User: What chemical problem does this site on the TonB C-terminal domain-containing protein from Myxococcia pose for an antibody Fv?
Target: MTPPVLVAGPPLEYTQQALDREVEGVMVVECMVAVDGTVHACRVLKSLPFMDRTVVENLEHRRYKPATLGGKSLDVQYTFTIRLKIPR
Starting design: VH: EVQLVESGGGVVQPGGSLRLSCAASGFTFSKYTMSWIRQAPGKGLEWVSGISRKGLITYYRDSVKGRFTISRDNSRKTLYLQMNSLRAEDTAVYYCARYKEGKRPGGGLDYWGQGTTVTVSS VL: DIVMTQTPLSLPVTPGEPASISCRSNQDLQDNDGEYDLEWYLQKPGQSPRLLIYKASTRFSGVPDRFSGSGAGTDFTLRISRVEAEDVGVYYCMQDFDTPDTFGQGTKVDIK

The two are predicted to dock like this:
């Protein structure tokens, strides 16, 4: 089974609140990646202050090459690990 | 014009201490994450330490952790490196550098100072 | 720590000819946006390092277009399309993907 591969998406930007608090860490978000390459039905499994909505919206605007099994595309529940570092 | 000017280098015995300063001008200092990078004579570049824009987060390479303290004073536009328990292996030119600004991580070190020399010898 | 390995370590060049420097990391450098946190620097003799390329392929302001960066994952290349005498110095790759930031060993580019 091949995993989804990122094709396109908006840049992930910090909220002003997260910047002001210098928030860093790892977020874990679980979403469906559909056969059409869209991302939906996201749930935040590990949160960071002031970033949840922004990260979910970012992921939901991404486009992926979908997961395949035996060469056929399928919907998959995929876990995104988002490393958030203060912009430099 | 962006400028970073290091000072405070010198000759010191093993176990001694030095405080390096980096005076910043020509940009809004408080908007930039900063680092110290060093280069031993005839050797390559080695990242030493970094500090977030407000100083709430500090980062160190393992070999200096517990001995070196990075800090900043945004009102004075100055970056510092307090170096304690110095060893011969700390002998290097120390550069102050700033990270490229952005709302996303990455982008590298866009401006560097001229460096200040630290020599640790018996 | 992410280990950055440069090849070659010494690169004698003839002016007007192309040159390439390879940088390999022991971990994937892809960020959240699908870009790579890999930079290239030049340290000319007697000078401080200067940023050439960031995000693997973006030229920094004022860098001549004969310099280009490429690569993905763990394998990255700096290319000089036509080397000039002023390009002499030591080239370093650096990752700022994970702490500590780490440099390659350097590639000394010199005229034959």
């Amino acid at each position: 089974m091949t995993p989804p591969v990122l094709v396109a998406g908006p840049p992930l930007e910090y909220t002003q609140q997260a910047l002001d608090r210098e928030v860093e860490g790892v977020m874990v978000v679980e979403c469906m990646v559909a056969v059409d390459g869209t991302v939906h039905a996201c749930r935040v499994l590990k949160s960071l202050p002031f970033m949840d909505r922004t990260v979910v919206e970012n992921l939901e605007h991404r486009r992926y090459k979908p997961a395949t099994l035996g060469g056929k595309s399928l919907d998959v529940q995929y876990t995104f690990t988002i490393r958030l570092k203060i912009p430099r | 014009e962006v400028q970073l000017v290091e000072s405070g280098g010198g000759v010191v015995q093993p176990g001694g201490s030095l405080r390096l300063s980096c005076a910043a001008s020509g940009f809004t200092f408080s908007k930039y994450t900063m680092s110290w990078i060093r280069q031993a004579p005839g050797k390559g570049l080695e990242w030493v330490s970094g500090i977030s824009r407000k100083g709430l987060i500090t980062y160190y390479r393992d070999s200096v952790k517990g001995r070196f303290t990075i800090s900043r004073d945004n009102s004075r536009k100055t970056l510092y490196l307090q170096m304690n328990s110095l060893r011969a292996e700390d002998t290097a030119v120390y550069y102050c550098a700033r990270y490229k600004e952005g709302k996303r991580p990455g982008g590298g070190l866009d401006y560097w100072g001229q460096g200040t020399t630290v020599t640790v010898s018996s | 720590d992410i280990v950055m390995t440069q090849t070659p370590l010494s690169l004698p060049v003839t002016p007007g000819e192309p040159a390439s420097i390879s940088c390999r990391s022991n971990q994937d450098l892809q960020d959240n946006d699908g870009e790579y946190d890999l930079e290239w620097y030049l340290q000319k003799p007697g000078q401080s390092p200067r940023l050439l390329i960031y995000k693997a392929s973006t030229r920094f302001s004022g860098v001549p277009d004969r310099f280009s960066g490429s690569g993905a994952g763990t394998d990255f290349t700096l290319r000089i399309s036509r080397v000039e005498a002023e390009d002499v110095g030591v080239y370093y790759c650096m990752q700022d993907f994970d702490t500590p930031d780490t440099f390659g060993q350097g590639t000394k580019v010199d005229i034959k």

Reply: The site is largely loops, with acidic and basic side chains close together, so a binder has to suit both charges and pair with exposed backbone. The target's E22 and E24 face heavy-chain CDR-H2, its K85 and C-terminal R88 meet CDR-H3 and CDR-L3, and its P11 to E13 stretch lies by CDR-L1 and CDR-H3. Numbering is sequential along each chain. Every structure and binding effect here is a computed estimate, presumably reasonable but not measured.

User: What does light-chain F97L do in CDR-L3?

Reply: Predicted affinity is essentially unchanged. The phenylalanine rests against the target's R83 and hydrogen-bonds to K85 through its backbone, while leucine only grazes K85. That suggests the ring's contact is dispensable. The starting design remains the reference.

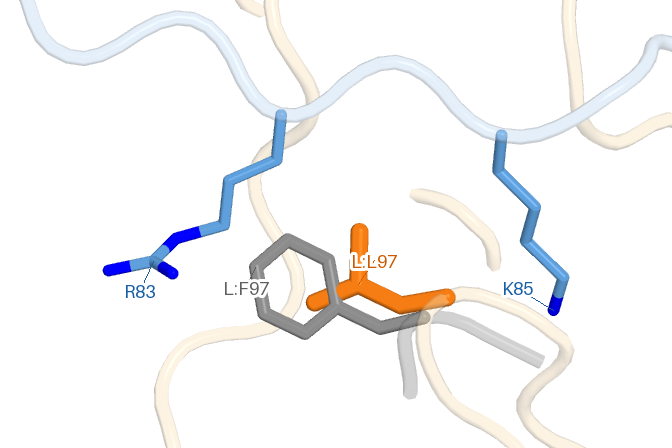
Light-chain F97L near the target's R83 and K85, with the old side chain gray, the new one orange and target residues blue. Each close-up shows one of several predicted models, with close polar atoms joined by dashes; the text goes by what most predictions agree on, which may be fewer bonds.

User: And heavy-chain Y99L, in CDR-H3?

Reply: It performs on a par with the reference in silico and is not kept. Tyrosine lies against the target's R88 and hydrogen-bonds to it. Leucine cannot make that bond, but touches both P87 and R88, which may compensate.

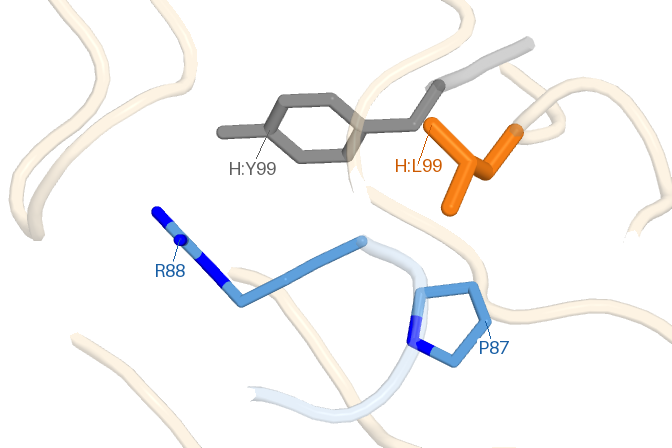
Heavy-chain Y99L beside the target's P87 and R88.

User: What about heavy-chain L56F/R104Y with light-chain T99S?

Reply: This variant is predicted to bind more weakly and is dropped. In the reference, heavy-chain L56 nestles against the target's E22 and bonds to it through the backbone, heavy-chain R104 touches P11, and light-chain T99 skims R88. The new rings may fit poorly, but the variant cannot be placed reliably, and no single change can be blamed.

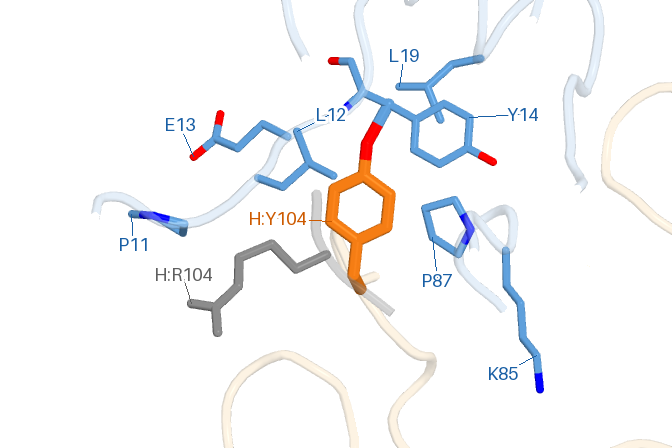
Heavy-chain R104Y with the target's P11 to Y14, K85 and P87.

User: How does heavy-chain E101S fare?

Reply: It is computed to be neutral, so the reference stands. Glutamate and serine at this CDR-H3 position both sit at the fringe of the target's R88. The acid forms no salt bridge, so there is probably little to lose.

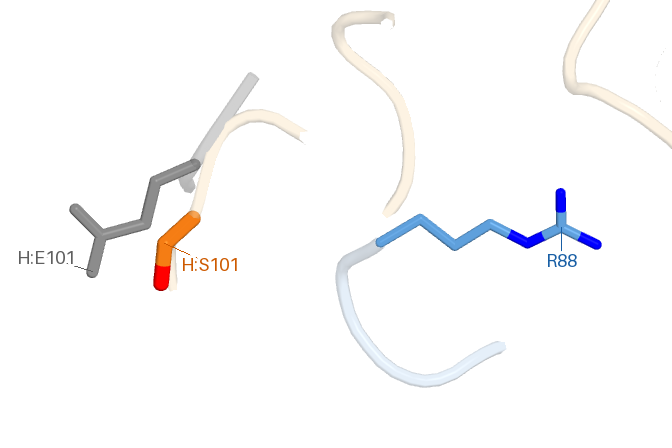
Heavy-chain E101S near the target's R88.

User: What happens with heavy-chain G55P/R104H and light-chain D101T?

Reply: Predicted affinity stays about level, and the changes are not adopted. Heavy-chain position 55 still only brushes the target's E22, while H104 trades arginine's contact with P11 for a hydrogen bond to the L12 backbone. Light-chain T101 gives up the salt bridge to R88, but light-chain D96 now bridges to both K85 and R88.

Heavy-chain L56 also gains contact with the target's R21, while hydrogen bonds from heavy-chain K54 to D20 and light-chain F97 to K85 disappear. Gains and losses may roughly cancel.

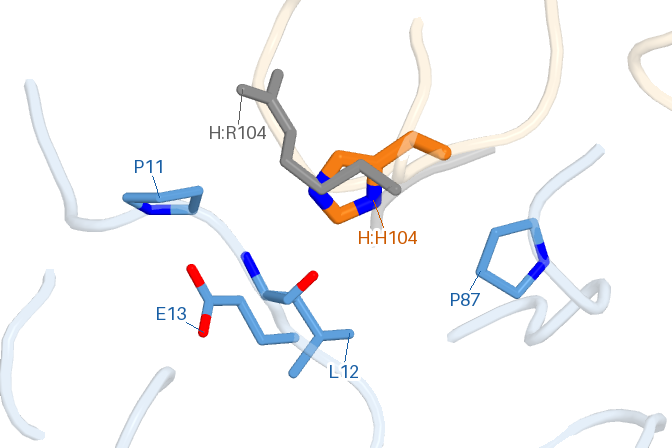
Heavy-chain R104H with the target's P11, L12, E13 and P87.

User: And heavy-chain Y59H, in CDR-H2?

Reply: It makes no appreciable difference in silico and is set aside. Tyrosine leans on the target's E24 and hydrogen-bonds to it, whereas the shorter histidine scarcely reaches it. That bond appears not to be essential.

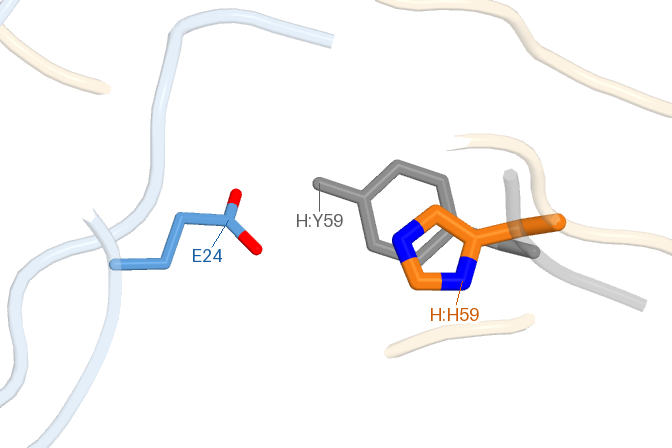
Heavy-chain Y59H next to the target's E24.

User: What comes of heavy-chain P105H with light-chain N32W/G34N?

Reply: The combination is computed to be unfavorable and is discarded. In the reference, heavy-chain P105 touches the target's K85, and light-chain G34 is just within reach of L6. Light-chain N32, in CDR-L1, sits against L12, bonds through its backbone to R62 and hydrogen-bonds to the R83 backbone. Tryptophan might crowd that spot, but all the side chains grow and the variant's position on the target is uncertain.

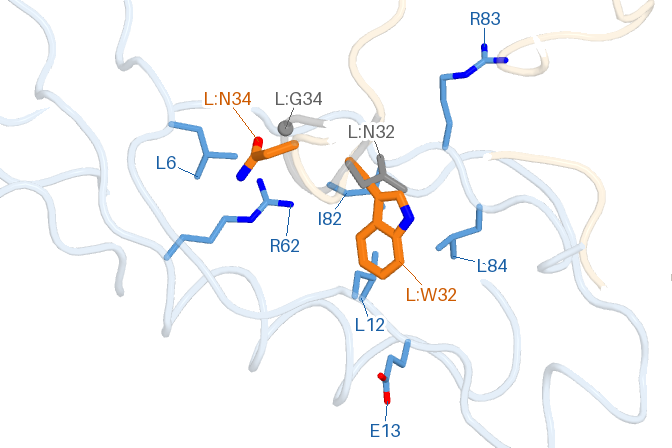
Light-chain N32W/G34N near the target's L6, L12, R62 and R83, with the variant overlaid on the earlier design's pose.

User: How about light-chain D33M/D96Q/D101Y?

Reply: It underperforms in silico, leaving the reference in place. On the light chain, D33 ordinarily touches the target's P11 and L12 and hydrogen-bonds to the L12 backbone, D96 bonds through its backbone to K85, and D101 forms a salt bridge with R88. Stripping these acids from around basic target residues plausibly costs attraction, though no dependable binding geometry emerges to confirm it.

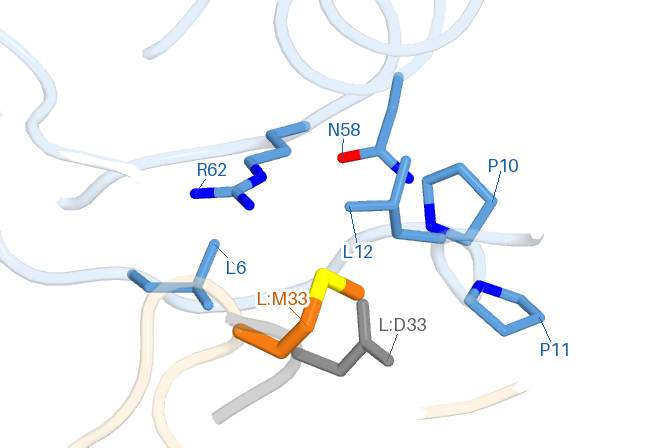
Light-chain D33M near the target's P10, P11, L12 and R62.

User: And heavy-chain S52N/Y99K with light-chain N32H?

Reply: Predicted affinity is lower, so these changes are left behind. They replace heavy-chain S52, which hydrogen-bonds to the target's E22, heavy-chain Y99 beside R88, and light-chain N32 with its bonds to R62 and R83. Lysine could repel R88, but the modelled arrangement is too uncertain to identify a cause.

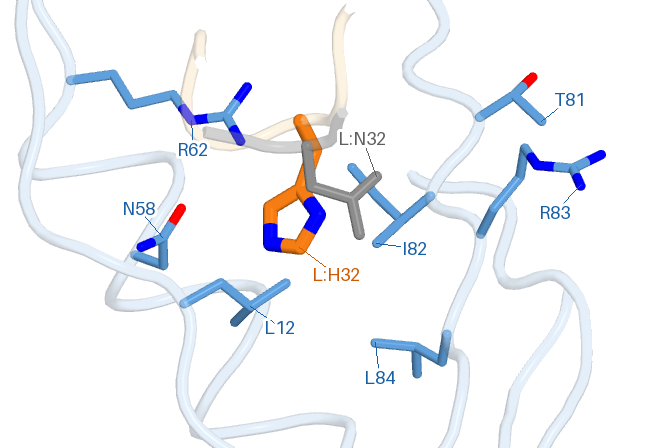
Light-chain N32H near the target's L12, R62 and R83, with the variant overlaid on the earlier design's pose.

User: What does light-chain D98Y do?

Reply: Binding is predicted to be much the same, and the change is not kept. Both aspartate and tyrosine make only glancing contact with the target's R83 and K85, so this CDR-L3 position seems too peripheral for charge or size to matter much.

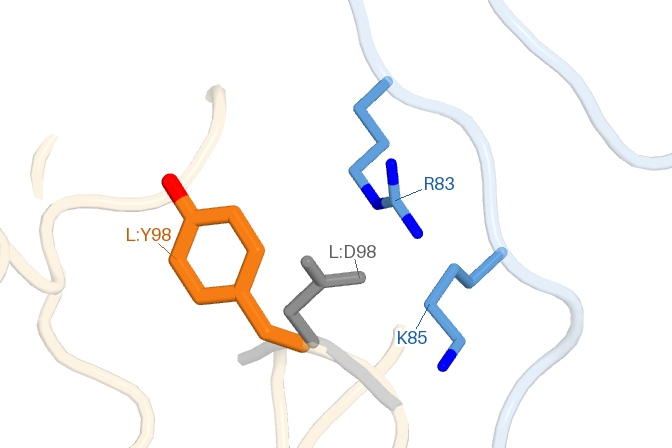
Light-chain D98Y near the target's R83 and K85.

User: What about light-chain F97H?

Reply: It is predicted to strengthen binding and becomes the reference. Histidine gives up phenylalanine's contact with the target's R83 but retains the backbone bond to K85, and heavy-chain G106 gains a backbone-to-backbone hydrogen bond with R88. Leucine here largely loses the K85 contact without any benefit, so a smaller, polar ring may let the loops settle better while preserving it.

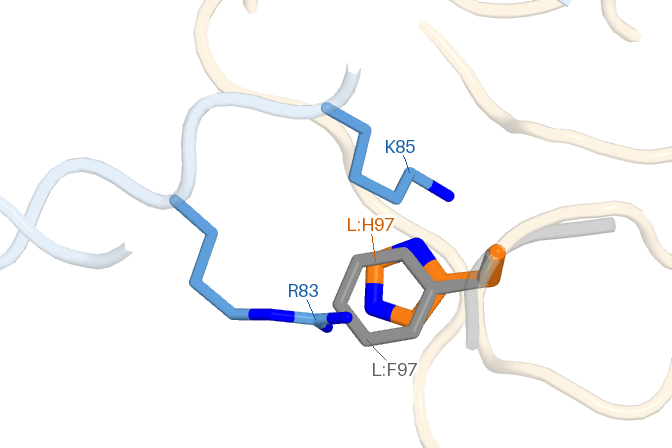
Light-chain F97H beside the target's R83 and K85.

User: How does heavy-chain I57R compare with that?

Reply: Predicted affinity hardly moves, so it is not adopted. Isoleucine lies against the target's E22 and E24. Arginine keeps the E24 contact, adds a salt bridge to it and hydrogen-bonds to the E22 backbone. The charges match, but heavy-chain G106 loses its bond with R88, which may offset the gain.

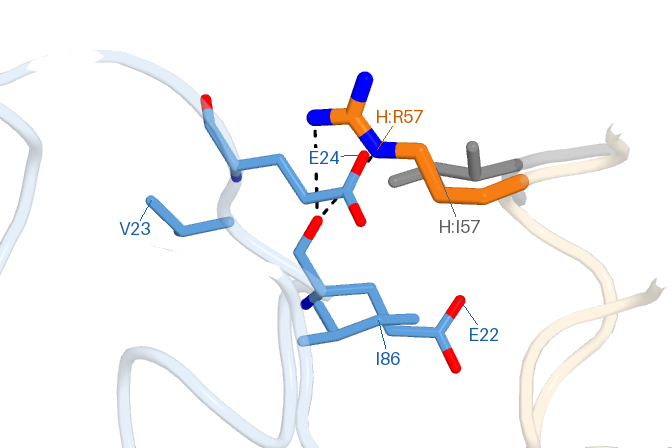
Heavy-chain I57R with the target's E22, V23, E24 and I86.

User: And heavy-chain P105A, in CDR-H3?

Reply: The variant is predicted to bind more tightly and takes over as the reference. Alanine touches the target's K85 just as proline does, and heavy-chain R104 loses a contact with E13, so the contacts do not explain the gain. Removing proline's ring constraint may let the loop relax.

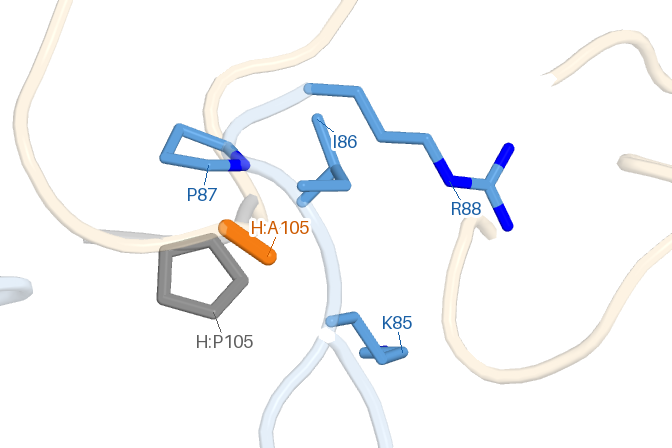
Heavy-chain P105A with the target's K85 to R88.

User: What is the effect of heavy-chain Y99F?

Reply: It is computed to be strongly unfavorable and is rejected. Both rings lie against the target's R88, and in the current reference tyrosine no longer hydrogen-bonds to it. The contacts leave the drop unexplained, especially as leucine, which also lacks a hydroxyl, is tolerated in the starting design.

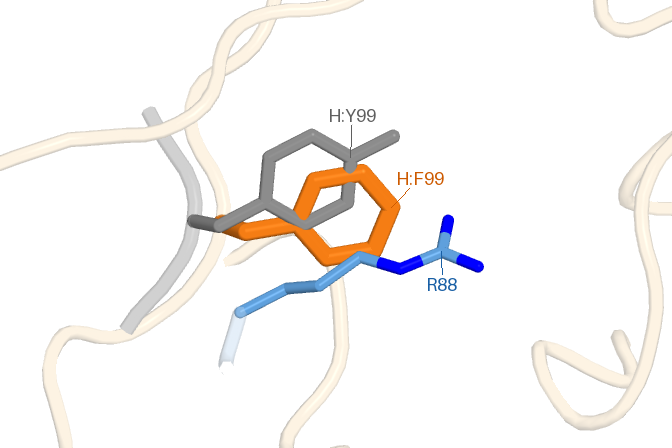
Heavy-chain Y99F against the target's R88.

User: What about heavy-chain I57R/Y99F/G107L?

Reply: Together they outperform the reference in silico, and all are carried forward. Heavy-chain R57 exchanges isoleucine's nonpolar contacts with the target's E22, E24 and I86 for a hydrogen bond to the E22 backbone and close contact, including a salt bridge, with E24. Heavy-chain F99 stays against R88, while L107 has no lasting target contact where glycine grazes R88.

Alone, I57R is neutral on an earlier reference and Y99F is strongly unfavorable in the predictions. The changes seem to depend on their surroundings, perhaps through the shape of CDR-H3, and none can take sole credit.

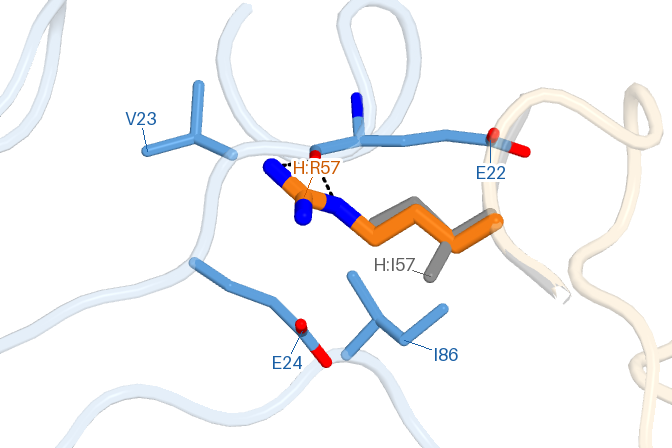
Heavy-chain I57R with the target's E22, V23, E24 and I86.

User: How do heavy-chain Y32H/S52G and light-chain D101L fare?

Reply: Predicted affinity is higher, making this the new reference. Heavy-chain position 32, in CDR-H1, makes no consistent target contact either way. Heavy-chain G52 loses serine's hydrogen bond to the target's E22 and only skims E22 and I86, but heavy-chain G55 and R57 gain backbone bonds to E22, and L56 meets R21. Removing the serine side chain may let CDR-H2 close around the glutamate, though no variant isolates this.

Light-chain L101 forfeits the salt bridge to the target's R88. Hydrogen bonds from light-chain T99 to R88 and heavy-chain K54 to the D20 backbone also go.

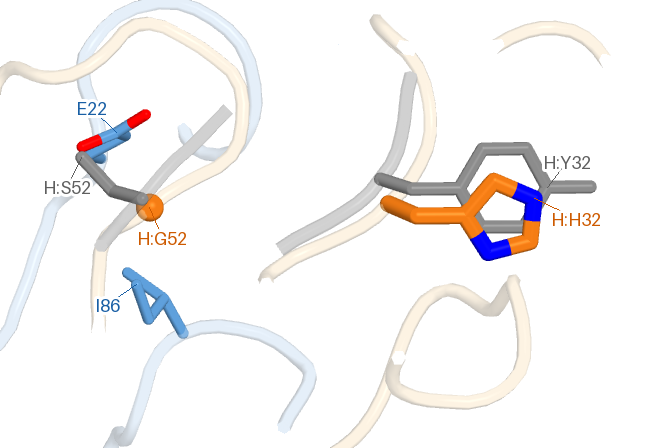
Heavy-chain Y32H/S52G with the target's E22 and I86.

User: And heavy-chain G55R/R104D/G106S?

Reply: This is predicted to weaken binding sharply, and the reference is retained. Heavy-chain R55 loses glycine's backbone bond to the target's E22. Heavy-chain D104 replaces arginine's contact with P11 by a negative charge close to E13, and S106 swaps the backbone bond with R88 for a hydrogen bond to K85. Heavy-chain K103 newly touches L19. Repulsion and lost backbone bonds are plausible causes, but their shares cannot be separated.

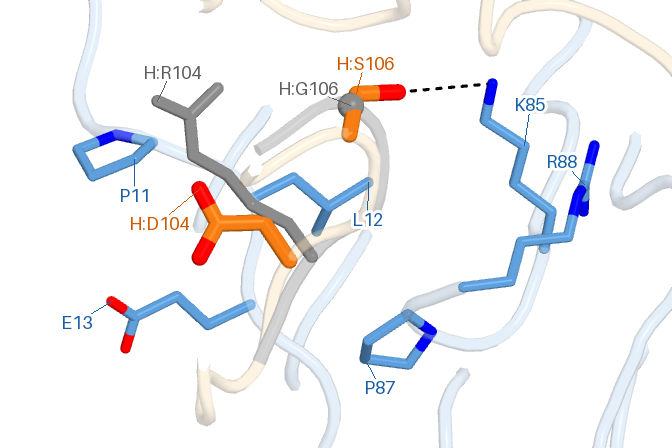
Heavy-chain R104D/G106S with the target's P11 to E13, K85, P87 and R88.

User: Which design is best overall?

Reply: It carries heavy-chain Y32H/S52G/I57R/Y99F/P105A/G107L and light-chain F97H/D101L. It is predicted to bind far more tightly than the starting design, with a confidently modelled interface.
Final design: VH: EVQLVESGGGVVQPGGSLRLSCAASGFTFSKHTMSWIRQAPGKGLEWVSGIGRKGLRTYYRDSVKGRFTISRDNSRKTLYLQMNSLRAEDTAVYYCARFKEGKRAGLGLDYWGQGTTVTVSS VL: DIVMTQTPLSLPVTPGEPASISCRSNQDLQDNDGEYDLEWYLQKPGQSPRLLIYKASTRFSGVPDRFSGSGAGTDFTLRISRVEAEDVGVYYCMQDHDTPLTFGQGTKVDIK

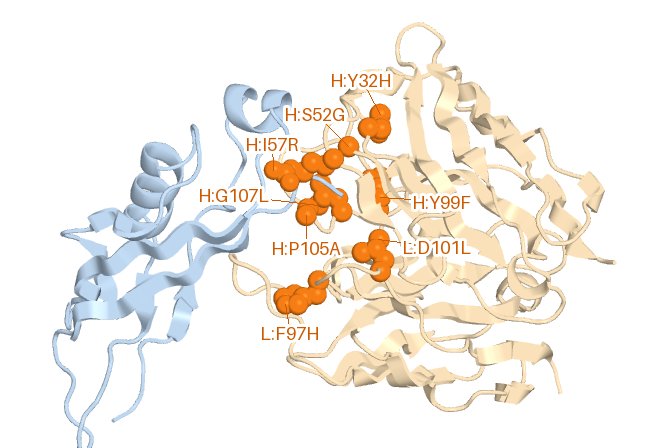
The whole final complex, with the target pale blue, the binder pale orange and side chains that differ from the start as orange spheres.

User: So what does this target want from a binder?

Reply: At the target's E22, the predictions favor a cradle of backbone hydrogen bonds from heavy-chain residues 53 to 57, with glycines at 52 and 55 in the best design. Heavy-chain R57 supplies a positive partner for E24, alongside the more replaceable Y59.

Around the target's K85 and R88, they favor small residues at heavy-chain 105 and 106, histidine at light-chain 97, and nearby acids: light-chain D37 pairs with K85 and D96 with R88, while light-chain D101 appears expendable. Heavy-chain 99 offers R88 a ring to rest against, though phenylalanine is favorable only with accompanying changes. Near the target's P11, L12 and R83, the compact, polar light-chain N32 and D33 bond to exposed backbone.

The predictions argue against an acid at heavy-chain 104 near the target's E13, lysine at heavy-chain 99, bulkier residues at light-chain 32, and removing the light-chain acids together. Each of those warnings comes from a combined variant, so it is less certain for any single change.